Designing a nanobody against an antibiotic biosynthesis monooxygenase

A leucine on a helix of the target, an antibiotic biosynthesis monooxygenase from Alphaproteobacteria, offers a hydrophobic spot where the starting nanobody's CDR1 and CDR2 loops meet. Nothing here is measured: structures and binding effects alike are computational predictions.

Target sequence: MTGITDHPGVVLVNPFTIFDGKEDAFLALWDQTEPLFREHPGYGRARLLRAIPGQVANQKAPFTHVNIAEWRSAADYEEALRHPDLRKIGGQYLKISTFNPALYEVIRDIAADRD

Starting nanobody: QVQLVESGGGPVEAGGSLRLSCAASGRTLDGYFVAWFRQAPGKEREFLSVLDVSLGFTSIADSVKGRFTMSRDPAKITVYLQMNGLKPEDTAVYYCAARSVLKQKPPSIDENYDDWGQGTQVTVSS

Backbone model:
């Protein structure tokens, strides 16, 4: 038995639209802010996604990037948002992007059964 | 849609301070960006600052950084602009504006704001 649950209590999904020419600044800022969240014991796995340039079936990605992060609970995420160093620098995202973080629960958890 | 009312403008001597208020009528500003802009006679409207009201993050224009700050009341009905070290060139009509955080457009551009206050005059004498 592992020392952690099999899945997160909630998942943070934060879509970003990065303004033209600002991706390097965005990644640098993300690299400064992500460790502040990771200090919290409720922080789990995170994936920062970039929209691929060629979408299939004439689809369009409405956001340039999406952060997906697992959290033990909504209360843990809310507490992590109060980190004093995050409060100092998190406003810099407003100069280079839009963002809309929200919490979701997993209601389906399906894996391929190959091999 | 949000109805906004600015207050706190008026005459002030150079080097002085003012605090402007932007109050929403009958609702919280959760889920909104609130921004301050100003317009001097004969000039284009200038972005000053923006607050993500729910998350409490702010961005301040370089021209006023270090002198102006934004905050919000705990009920998130009123947003403030604290202006320190005022100069005659700060003389303008100051506007607050609100828009949904769901709009995927830059929050520093006045054309992206849907709801505007009437404006409050700030006059800085030398």
């Amino acid at each position: 038995m592992t020392g952690i649950t099999d899945h997160p209590g909630v998942v943070l999904v934060n879509p970003f639209t990065i303004f033209d020419g600002k991706e390097d600044a965005f990644l640098a800022l993300w690299d400064q802010t992500e460790p502040l969240f990771r200090e919290h014991p409720g922080y789990g796995r995170a994936r920062l996604l970039r929209a691929i340039p060629g979408q299939v079936a004439n689809q369009k990605a409405p956001f340039t990037h999406v952060n997906i992060a697992e959290w033990r609970s909504a209360a843990d995420y809310e507490e992590a948002l109060r980190h004093p160093d995050l409060r100092k620098i998190g406003g810099q995202y407003l100069k280079i992007s839009t963002f809309n973080p929200a919490l979701y629960e997993v209601i389906r958890d399906i894996a391929a059964d190959r091999d | 849609q949000v109805q906004l009312v600015e207050s706190g403008g008026g005459p002030v001597e150079a080097g002085g301070s003012l605090r402007l208020s932007c109050a929403a009528s009958g609702r919280t500003l959760d889920g909104y960006f609130v921004a301050w802009f100003r317009q001097a006679p004969g000039k284009e409207r200038e972005f000053l600052s923006v607050l993500d009201v729910s998350l409490g993050f702010t961005s301040i224009a370089d021209s006023v950084k270090g002198r102006f700050t934004m905050s919000r009341d705990p009920a998130k009905i009123t947003v403030y602009l604290q202006m320190n070290g005022l100069k005659p060139e700060d003389t303008a009509v100051y506007y607050c504006a609100a828009r949904s955080v769901l709009k995927q457009k830059p929050p520093s551009i006045d054309e992206n704001y849907d709801d505007w206050g009437q404006g409050t005059q700030v006059t800085v004498s030398s």

Numbering is sequential along each chain, with no antibody scheme. That leucine is target L94. Binder CDR2 also lies along target L86, R87, G90 and G91, while CDR3 reaches the target's strand residues T17 and T98 and loop residues F19, F63 and N100. Each step alters the working design, the best binder so far, and is compared with it.

The thing to know about G56→S, in CDR2, is that it weakens predicted binding. The glycine's backbone hydrogen-bonds to target R87, whereas serine only grazes that residue, and binder Q104 loses its bonds to target T98 and N100. The loop may need a backbone shape that glycine adopts most easily.

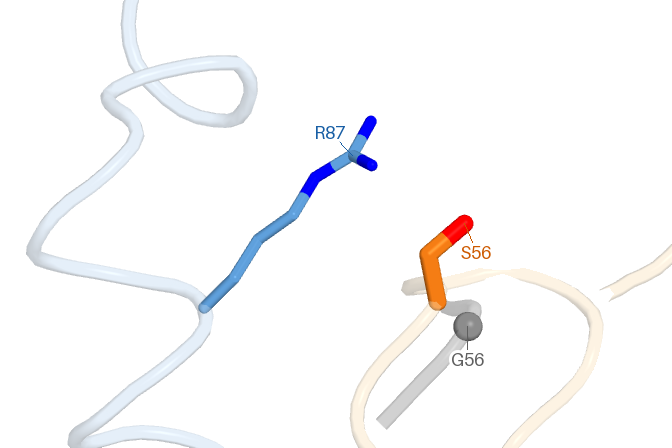
Binder G56→S beside target R87, with the old side chain gray, the new one orange and target residues blue, as in all close-ups. Only one of the repeated predictions is pictured each time, with dashes for its possible hydrogen bonds; the description keeps to bonds found in a majority of the models.

The variant L102→K, in CDR3, has far lower predicted affinity. Leucine only brushes target N100, and with lysine the complex cannot be placed reliably. So light a contact does not explain the result, though a charge may be unwelcome here.

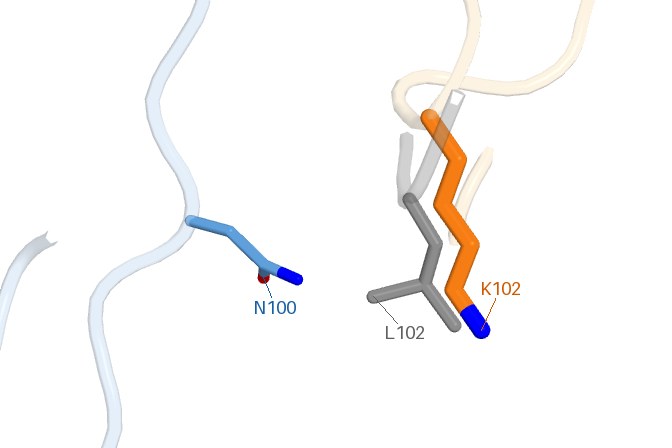
Binder L102→K beside target N100.

It seems that F33→Y in CDR1 with F57→G in CDR2 is very unfavorable to predicted binding. Binder F33 rests on target L94, and F57 covers the helix at L86, R87, G90 and G91. The variant has no dependable modelled arrangement. Either the added hydroxyl or the missing ring could be responsible.

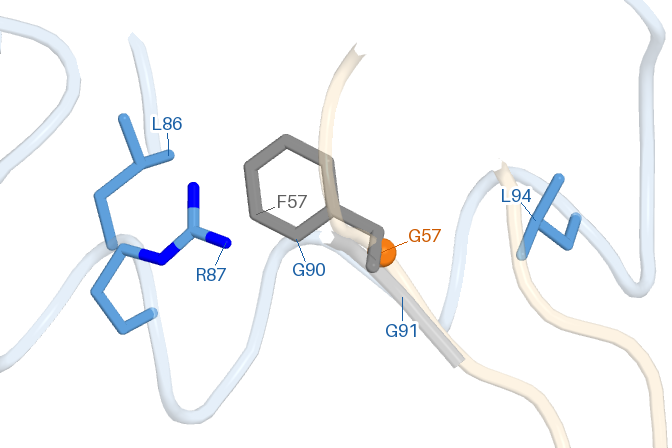
Binder F57→G, laid onto the earlier design's pose, with target L86, R87, G90, G91 and L94.

Pairing G56→L in CDR2 with K105→N in CDR3 weakens the modelled interaction. Leucine leans on target R87 in place of the backbone hydrogen bond, while position 105 skims target T98 before and after. Both replacements for G56 lose that bond, which suggests glycine matters, although asparagine may contribute here.

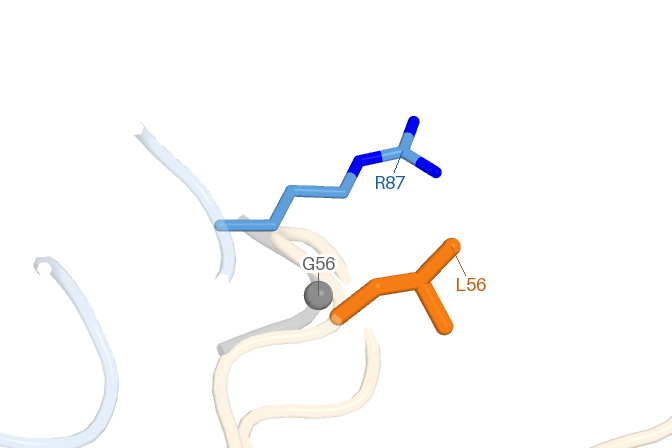
Binder G56→L beside target R87.

With F57→V in CDR2 and K105→A in CDR3, predicted affinity is much lower. Valine reaches target G90 and L94 but gives up L86, R87 and G91, and alanine is only marginally in contact with target F19 and T98. Glycines leave a helix face flat and open, and valine is probably too small to cover it, though its effect is not isolated.

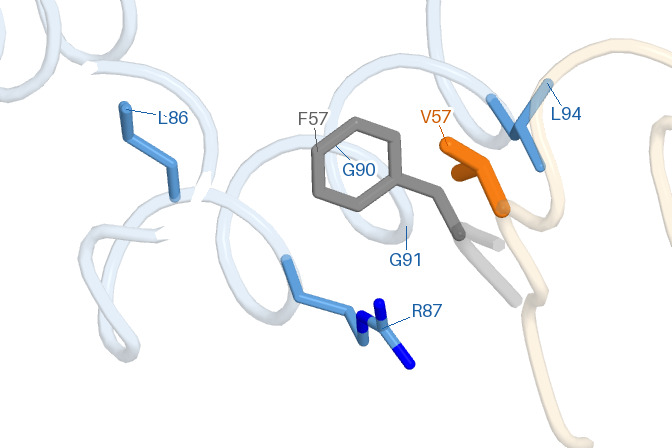
Binder F57→V with target L86, R87, G90, G91 and L94.

The CDR3 pair L102→T and Q104→R appears strongly unfavorable to computed binding. Position 102 still just brushes target N100. Glutamine hydrogen-bonds to target T17, T98 and N100, whereas arginine keeps only the T17 bond and the contact with F63. A compact amide that both donates and accepts may fit better than a long cation, but losing the leucine could also matter.

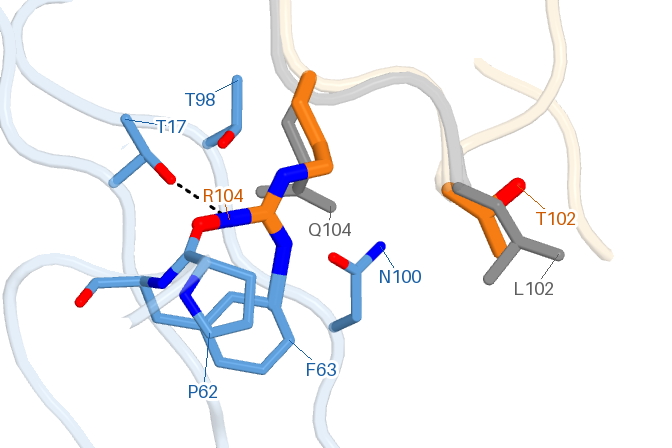
Binder Q104→R and L102→T with target T17, P62, F63, T98 and N100.

The thing to know about F33→L in CDR1 with F57→W in CDR2 is that it greatly strengthens predicted binding. Leucine keeps the hydrophobic contact with target L94. Tryptophan stays on target G90, leaves L86, R87 and G91, and reaches F99, so its broad ring plausibly bridges helix and strand. Binder Q104 loses its bonds to target T98 and N100, so these look dispensable. The changes share the credit, and both enter the working design.

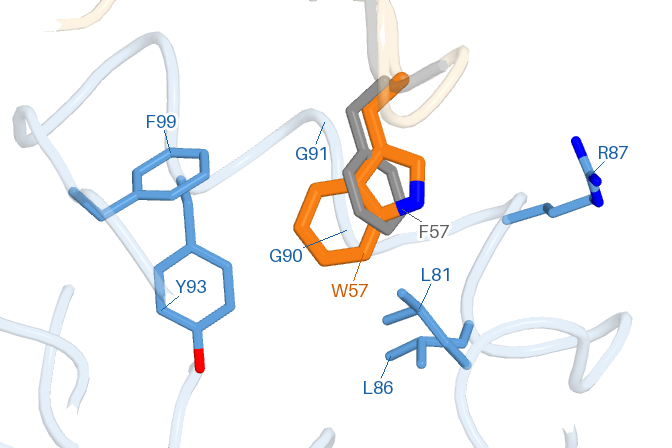
Binder F57→W with target L81, L86, R87, G90, G91, Y93 and F99.

The variant L33→Y, in CDR1, has far lower predicted affinity. Leucine sits against target L94, while tyrosine again leaves the complex without a trustworthy model, this time as the only change. Since phenylalanine is accommodated here, the likely trouble is the hydroxyl, which adds length and polarity in a hydrophobic spot.

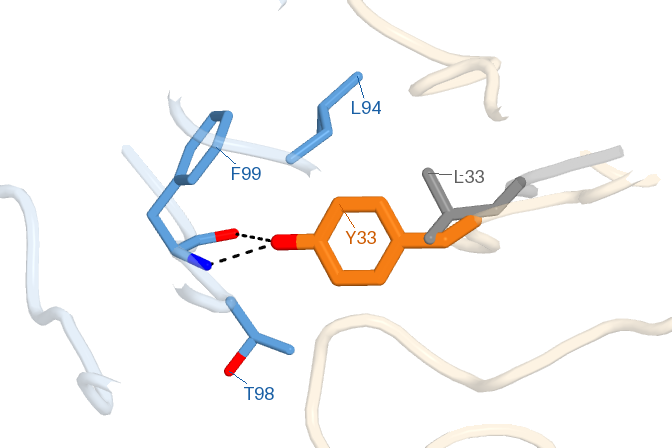
Binder L33→Y with target L94, T98 and F99.

It seems that D52→H in CDR2 with V101→T in CDR3 is favorable to predicted binding. Aspartate lies against target L94, and histidine extends the contact to F99, putting a ring in place of a charge beside hydrophobic residues. Threonine, similar in shape to valine, keeps the backbone hydrogen bond to target N100 and adds another bond to it. Either could help, and both are carried forward.

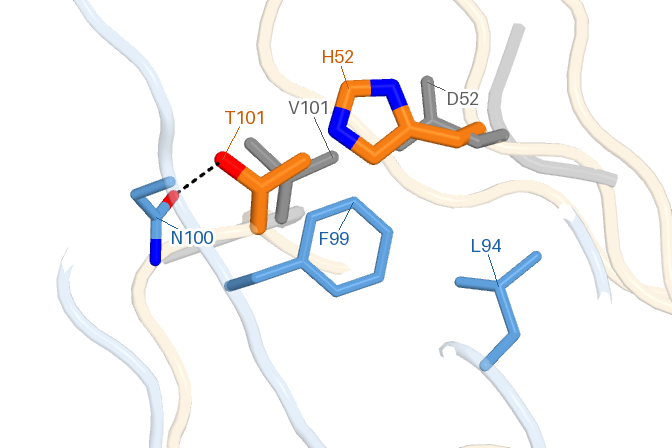
Binder V101→T and D52→H with target L94, F99 and N100.

Combining V50→Y in CDR2 with K103→T in CDR3 sharply weakens the modelled interaction. Tyrosine keeps valine's contact with target L94 and adds hydrogen bonds to the backbone of L94 and K95, while position 103 still only grazes target T98. However, binder S59 comes off L94, and binder Q104 loses a bond to the backbone of target P62. The larger ring may displace its neighbors, though threonine could share the blame.

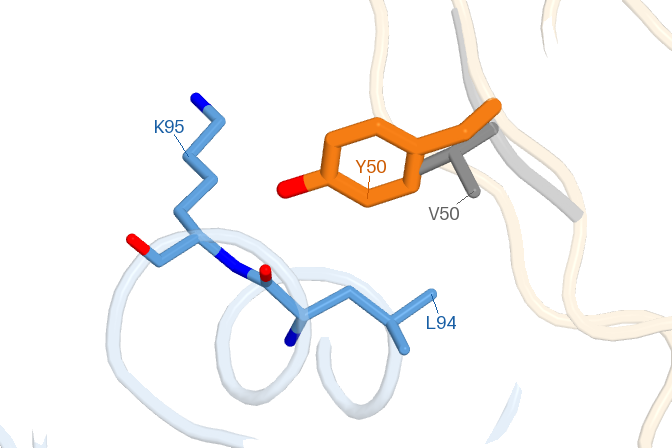
Binder V50→Y with target L94 and K95.

With R99→A and K103→H in CDR3, predicted affinity is lower. Both original residues skim target T98; histidine still does, while alanine has no lasting contact. Elsewhere, binder L33 leaves target L94 and binder T101 loses its bonds to target N100. The replaced side chains may help hold the loop in position.

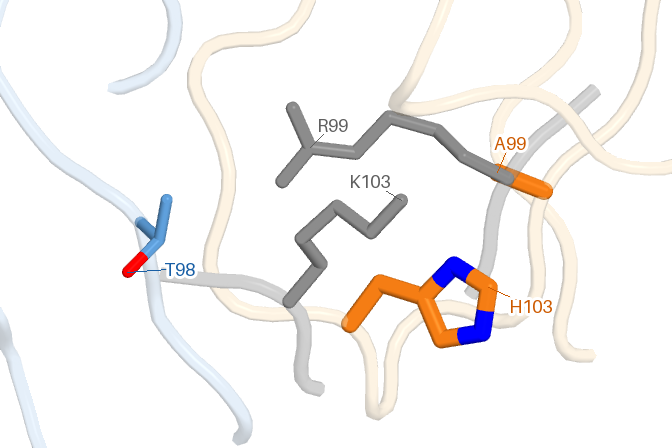
Binder K103→H and R99→A beside target T98.

Placed in the working design, T58→G in CDR2 with P107→F in CDR3 looks very unfavorable to computed binding. Position 58 remains at the fringe of target G91 and L94. Proline rests on target F19, but phenylalanine only brushes F19 and T98. Binder W57 and I109 gain helix contacts, yet binder V50 and S59 leave target L94 and binder Q104 loses its bond to target T17. Both changes free the backbone, which may unsettle the loops.

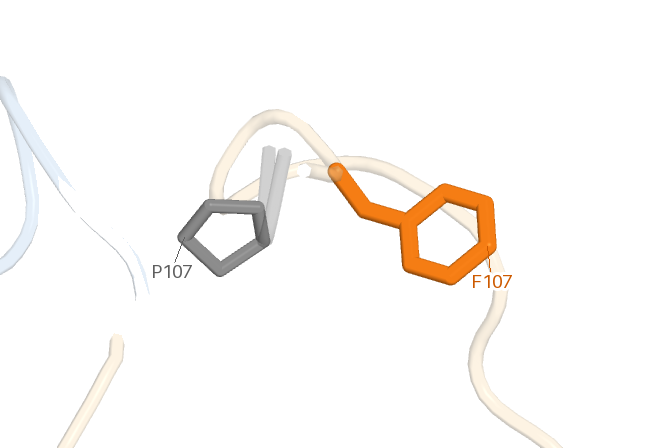
Binder P107→F, with the old binder laid onto the new pose and no target residue close enough to draw.

The thing to know about T58→I, in CDR2, is that it leaves predicted binding about the same. Both side chains make only glancing contact with target G91 and L94, so the hydroxyl probably matters little. The working design keeps threonine.

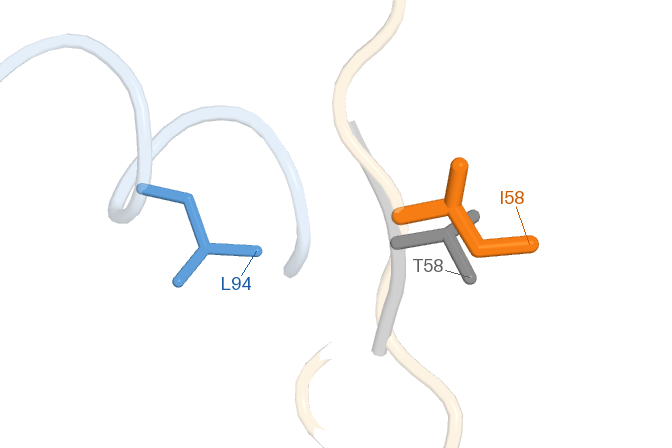
Binder T58→I beside target L94.

The variant H52→Y, in CDR2, has higher predicted affinity. Tyrosine keeps histidine's contacts with target L94 and F99 and adds a hydrogen bond to the F99 backbone. Its ring presumably suits the hydrophobic patch while its hydroxyl reaches a polar partner. It joins the working design.

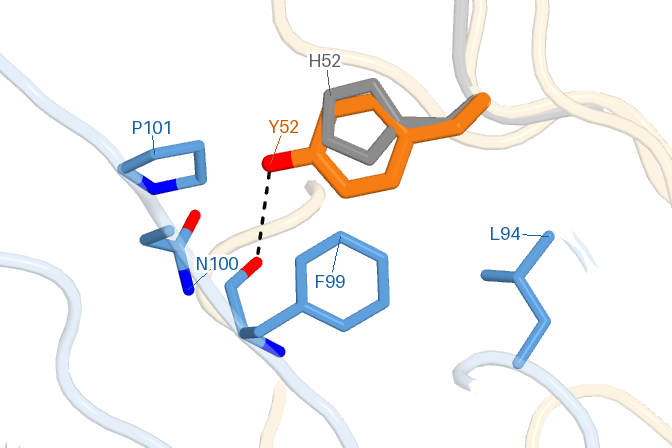
Binder H52→Y with target L94, F99, N100 and P101.

It seems that T101→I with P106→A, both in CDR3, is very unfavorable to predicted binding. Isoleucine lies against target N100 without threonine's hydrogen bonds, and alanine only grazes target F19, where proline sits snugly. Binder L33 also leaves target L94. Valine makes the backbone bond at 101, so a missing hydroxyl seems an incomplete explanation; extra bulk or a looser loop may contribute.

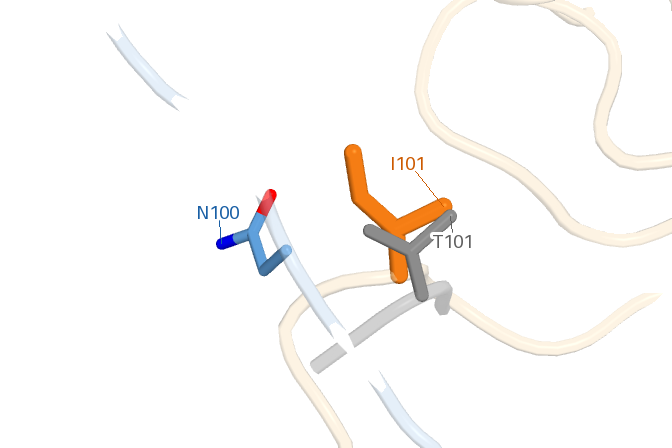
Binder T101→I beside target N100.

The best design overall carries F33→L, D52→Y, F57→W and V101→T. It is predicted to bind far better than the start, with a confidently modelled interface.

Final nanobody: QVQLVESGGGPVEAGGSLRLSCAASGRTLDGYLVAWFRQAPGKEREFLSVLYVSLGWTSIADSVKGRFTMSRDPAKITVYLQMNGLKPEDTAVYYCAARSTLKQKPPSIDENYDDWGQGTQVTVSS

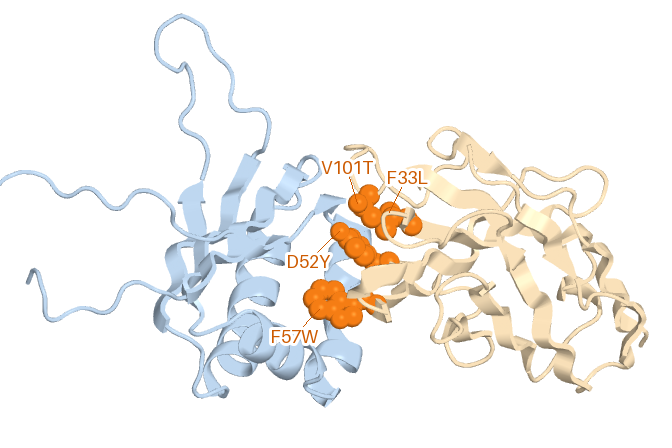
The whole final complex, with the target pale blue, the binder pale orange and side chains that differ from the start as orange spheres.

The predictions favor a binder that covers target L94 and F99 closely. That means a nonpolar side chain such as leucine at binder 33, compact V50 and S59 beside L94, tyrosine at 52 bonding to the F99 backbone, and a large aromatic at 57 spanning target G90 and F99. In CDR3 they favor threonine at 101 and leucine at 102 against target N100, glutamine at 104 among target T17, P62 and F63, and prolines at 106 and 107 on target F19.

They argue against tyrosine at binder 33, lysine at 102 and replacing G56. On the weaker evidence of paired changes, they also discourage a small residue at 57, a bulky one at 50, and removing R99 or those prolines. A new hydrogen bond appears worthwhile when the surrounding contacts stay in place.